Side-chain substitutions in a nanobody against a DUF4878 domain-containing protein

The target is a DUF4878 domain-containing protein: MKHLVICSLVLLFISCSQTKNLSPAETATIVAKSFFTKDEPVLKKHTTAEGYSSLITVQNMMPDSDKVIEVEILDEAIDKEIAWVKYKTTYDGKPGVFKLVKDNGQWMVTSKGPRERGPF

The starting nanobody, numbered sequentially, is: EVQLVESGGGVVQPGGSLRLSCAASGFILFELPNYWYRQAAGIERELIASMAPGGSTDYVDSVKGRFTISRDNSENTMYLQMNSLRAEDTGLYYCASFEVLDITEARIQRYWGQGTLVTVSS

All structures and outcomes here are model-based predictions, untested by experiment.

The predicted verdict on D to P at position 102, in CDR3, is greatly reduced binding. D102 forms a salt bridge with target K112, whereas the variant cannot be placed reliably on the target. Proline removes the charge and constrains the backbone, and either change could be responsible.

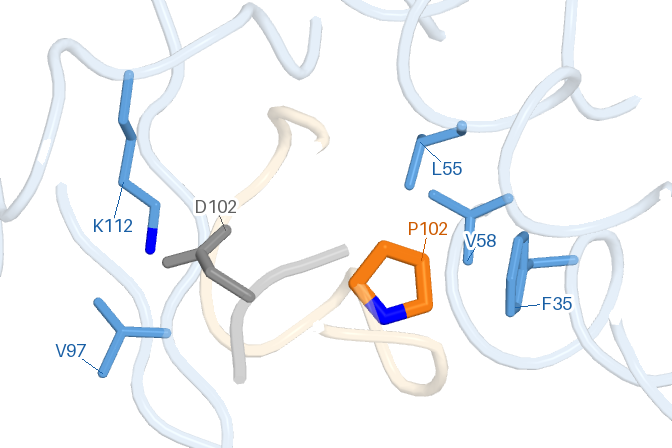
D to P at position 102, with the old side chain gray, the new one orange, and target F35, L55, V58, V97 and K112 blue. Each close-up shows one of several predicted models, with close polar atoms joined by dashes; the discussion ignores those that don't recur across predictions.

With A to K at position 52 and R to I at position 110, predicted binding deteriorates sharply. A52 in CDR2 rests against target Y91, while R110 in CDR3 only grazes target M61. No dependable complex emerges. Lysine may be too long for the space, but its effect is not isolated.

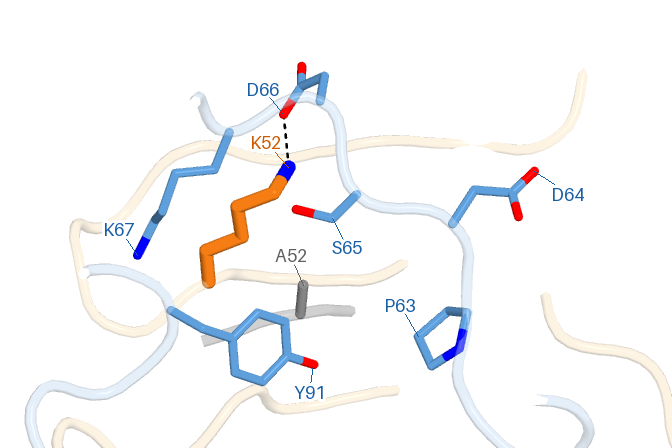
A to K at position 52, near target P63 through K67 and Y91.

Introducing F to L at position 98 is expected to raise binding greatly, and this variant becomes the current lead. Both side chains lie against target M61, so the contacts alone do not explain the gain. The smaller, more flexible leucine may fit better between CDR3 and the methionine.

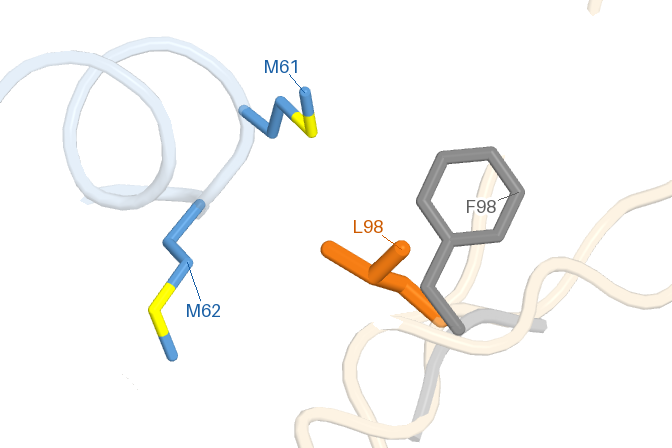
F to L at position 98, beside target M61 and M62.

Modelled engagement wanes steeply with D to T at position 102 and I to N at position 108. These CDR3 substitutions remove the charge that pairs with target K112 and put a polar amide where isoleucine covers target V58 and M61. Either could explain why the variant finds no convincing position.

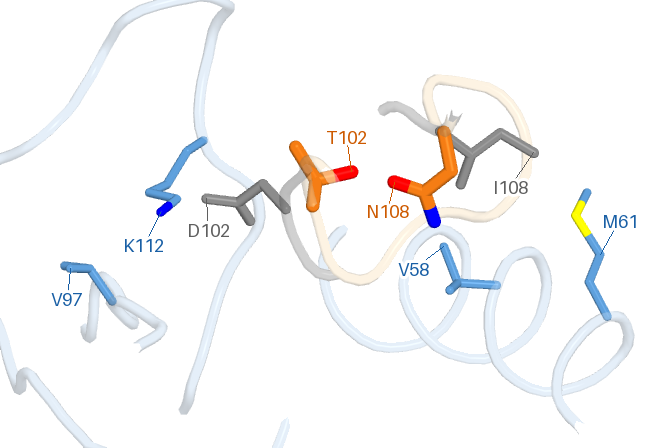
D to T at position 102 and I to N at position 108, overlaid on the earlier pose with target V58, M61, V97 and K112.

For P to R at position 33 and G to F at position 54, the computed verdict is reduced binding. In CDR1, P33 lies on target P63, while R33 forms salt bridges with target D64 and D66. In CDR2, F54 reaches target T90, D92 and G93. The nanobody shifts, however, and its Y35 loses a hydrogen bond to the target M61 backbone. The new contacts apparently do not repay that displacement.

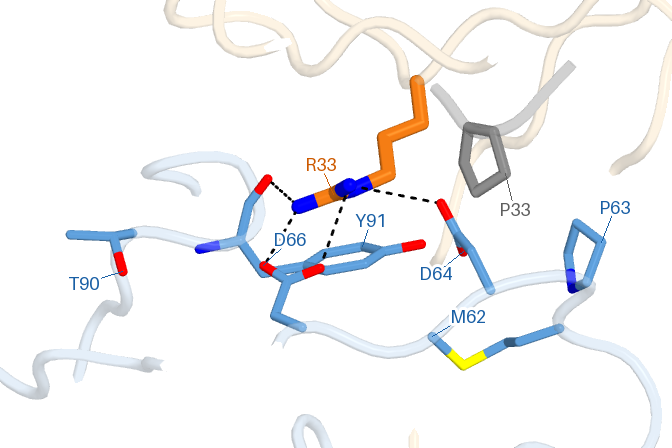
P to R at position 33, near target P63, D64, D66 and Y91.

The next step pairs L to V at position 32 with A to R at position 106: predicted binding falls far below the current lead. L32 in CDR1 brushes target K94, and A106 in CDR3 brushes target S54 and V58. The variant's placement is uncertain, though arginine could plausibly crowd the target helix.

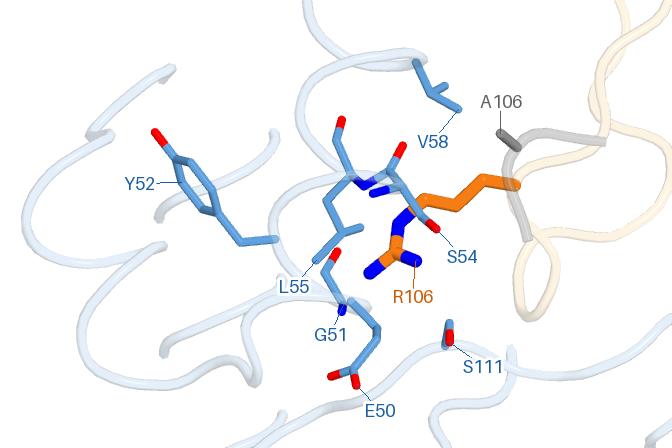
A to R at position 106, overlaid on the earlier pose near target G51, S54, L55 and V58.

Introducing D to N at position 58 and I to V at position 108 raises predicted binding, and both are carried forward. D58 in CDR2 has no stable partner in the preceding lead, whereas N58 hydrogen-bonds to the backbone of target D64. A neutral amide probably suits this acidic loop better. V108 keeps isoleucine's contacts with target V58 and M61, and neither substitution can be credited alone.

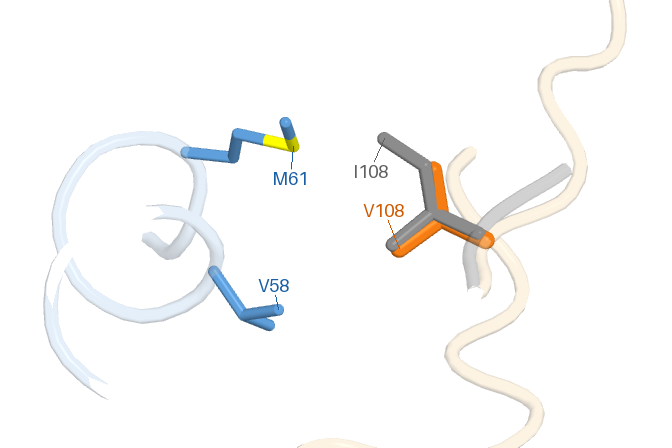
I to V at position 108, beside target V58 and M61.

Computed engagement persists about unchanged with E to M at position 99 and L to Y at position 101, and neither is kept. The original CDR3 residues make no lasting target contact. Y101 makes none either, and M99 merely skims target K94, consistent with a peripheral role.

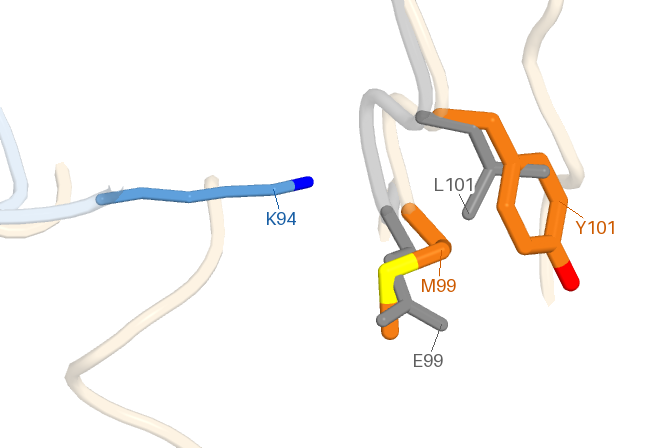
E to M at position 99 and L to Y at position 101, with target K94.

The verdict on Y to W at position 35, in CDR1, is much weaker predicted binding. Both rings meet target P63, but only tyrosine hydrogen-bonds to the backbone of target M61. This single substitution suggests that the hydroxyl matters more than extra aromatic surface.

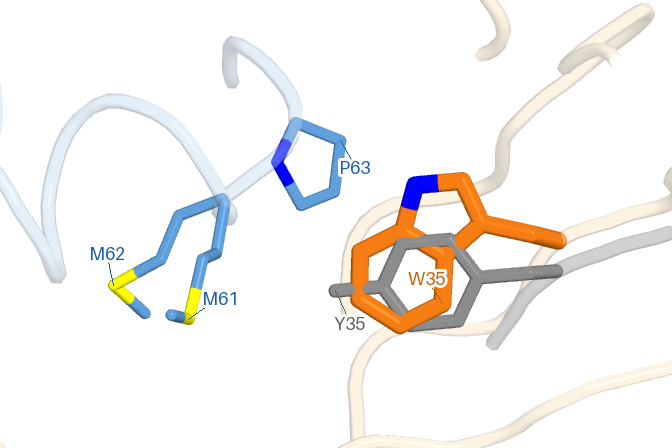
Y to W at position 35, beside target M61, M62 and P63.

With P to Y at position 33 and E to R at position 105, modelled binding deteriorates severely. Y33 spreads from target P63 onto M62 and Y91, but CDR2 loses contacts with target Y91 and D66. In CDR3, E105 only skirts the target loop from K112 to R117. R105 hydrogen-bonds to that loop's backbone but brings positive charge near K112. Repulsion, disturbance of CDR2 or both may outweigh the additions.

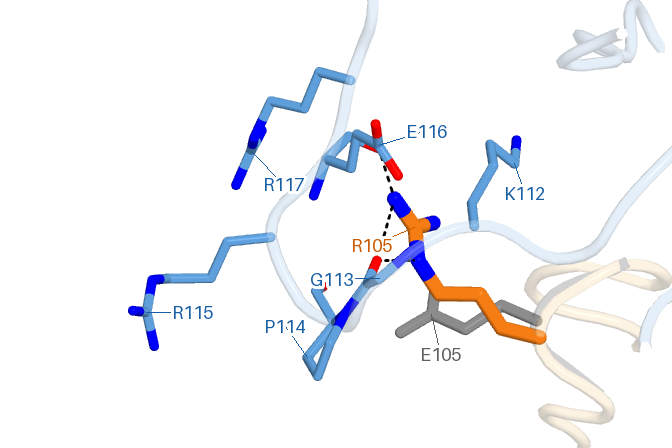
E to R at position 105, alongside target K112 through R117.

Introducing A to F at position 52 and E to W at position 105 is expected to lower binding greatly. Large rings replace the methyl group against target Y91 and the loosely engaged glutamate, and no reliable bound arrangement results. As with lysine, crowding at position 52 is plausible but unproven.

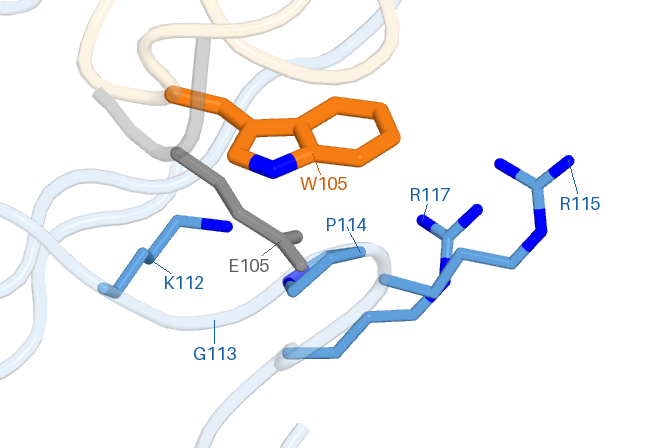
E to W at position 105, near target K112, P114 and R115.

Predicted engagement drops sharply with E to P at position 105. Glutamate's faint contacts around target K112 hardly explain why the variant lacks a well-defined pose. Proline may restrict the shape of CDR3 unfavorably in this particular sequence.

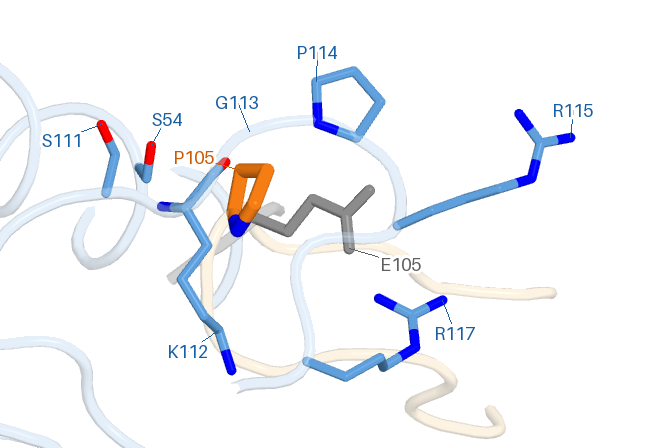
E to P at position 105, overlaid on the earlier pose near target S54 and S111 through R115.

For E to A at position 31, the computed verdict is essentially unchanged binding, and the current lead stands. Either CDR1 residue only brushes target D92, so the carboxylate seems to matter little.

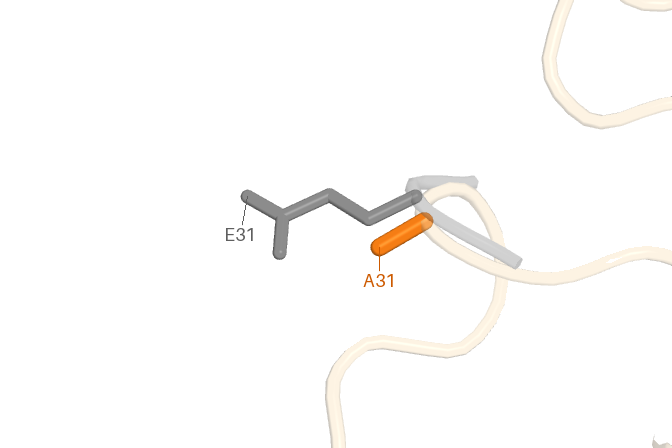
E to A at position 31, with no target residue close enough to draw.

Another step combines S to G at position 56 with E to P at position 105: predicted binding improves, and both enter the current lead. S56 in CDR2 touches target S65 and hydrogen-bonds to D66, while G56 holds D66 through its own backbone, and nanobody A52 gains contact with target P63 and S65. P105 settles against target K112. Since the same proline alone fares far worse, glycine makes the difference in this pairing, perhaps by letting CDR2 sit closer. The contacts leave the coupling between the loops unexplained, and glycine is not tried alone.

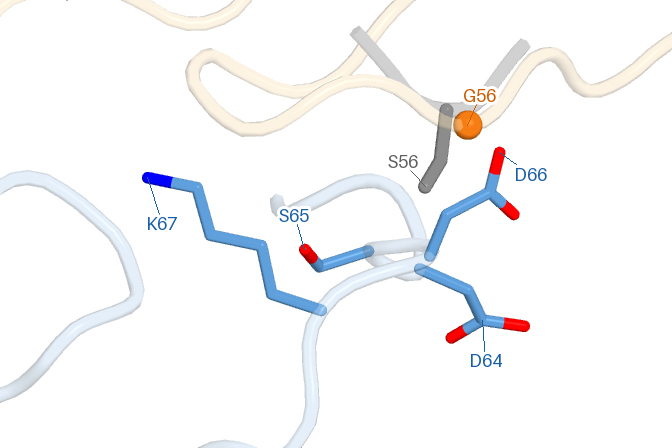
S to G at position 56, beside target D64 through K67.

Introducing P to Y at position 53 and G to D at position 54 greatly lowers modelled binding. P53 touches target Y91 and D92, but Y53 retains only Y91, which nanobody A52 now loses. D54 hydrogen-bonds to target S65 and leans on K67, where glycine scarcely reaches. Replacing both proline and glycine may distort this CDR2 turn.

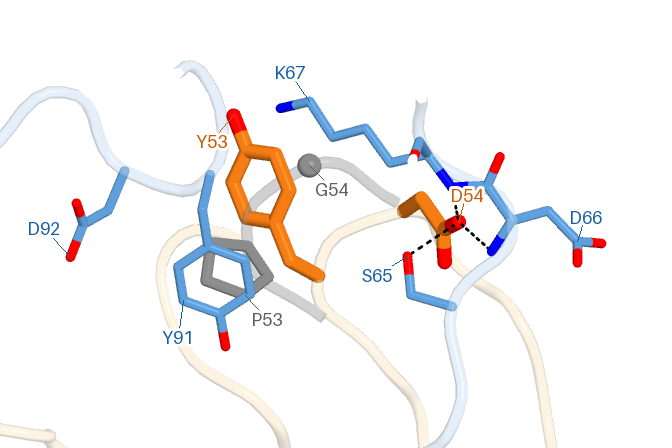
P to Y at position 53 and G to D at position 54, near target S65, K67, Y91 and D92.

Computed engagement wanes with G to K at position 54 and L to V at position 98. K54 adds a backbone hydrogen bond to target K67 and contact with D92, but V98 loses leucine's hold on target M61. Valine may be too short, although lysine could share responsibility.

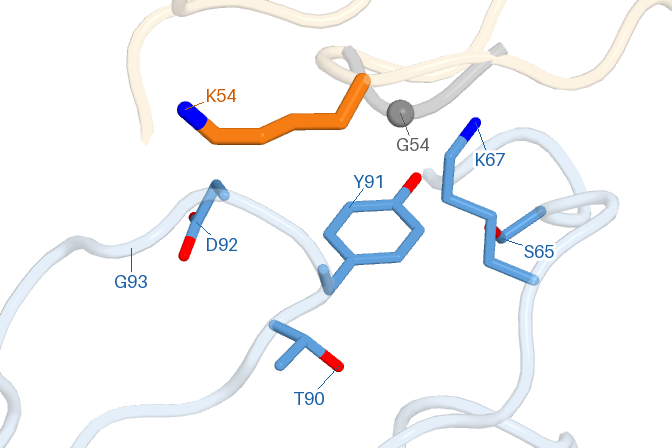
G to K at position 54, near target S65, K67, Y91 and D92.

The predicted verdict on P to H at position 105 is reduced binding. Histidine exchanges proline's packing against target K112 for a hydrogen bond to its backbone and contact with target G113 and P114. Nanobody I103 and A106 lose their backbone hydrogen bonds to target S54, and T104 switches its own from target K112 to S54. In this lead, proline appears to support that network.

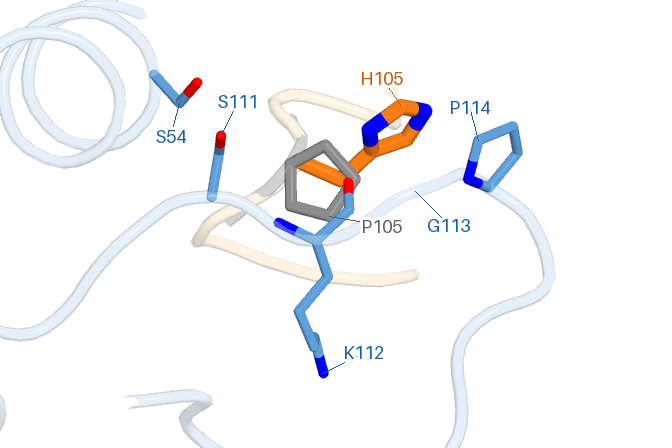
P to H at position 105, near target S54 and S111 through P114.

The best design overall carries F to L at position 98, D to N at position 58, I to V at position 108, S to G at position 56 and E to P at position 105. Its interface is modelled with confidence, and it is predicted to bind far better than the start: EVQLVESGGGVVQPGGSLRLSCAASGFILFELPNYWYRQAAGIERELIASMAPGGGTNYVDSVKGRFTISRDNSENTMYLQMNSLRAEDTGLYYCASLEVLDITPARVQRYWGQGTLVTVSS

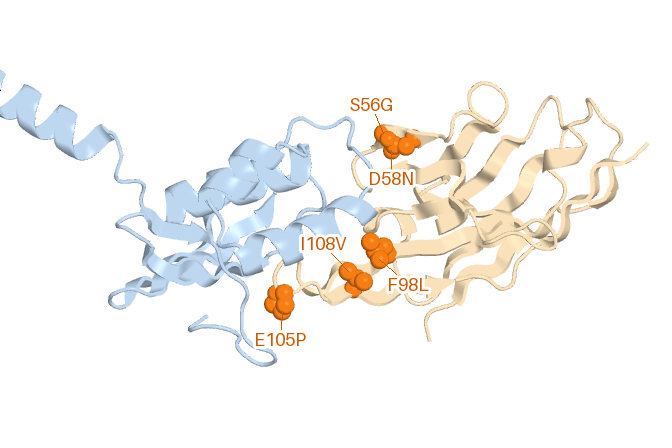
The final complex, with the target pale blue, the nanobody pale orange and the side chains that differ from the start as orange spheres.

The predictions favor a CDR3 that covers the target's hydrophobic surface. Nanobody I103 and T104, never varied here, meet target L55 and F98, while V100 and V108 meet target V58. Leucine at position 98 suits target M61 better than phenylalanine does, and aspartate at position 102 supplies a partner for target K112.

Along the target stretch from M61 to D66 and at target Y91, they favor the hydrogen-bonding Y35 and compact nanobody residues: P33, A52, P53 and G54. Neutral N58 is favored together with V108, and P105 only alongside G56. Positions 31, 99 and 101 appear tolerant. The predictions argue against losing the Y35 hydroxyl or replacing D102 and, less firmly because the substitutions come in pairs, against bulk at positions 33, 52 to 54 and 106 or polarity at position 108. New contacts tend not to help when they displace established ones.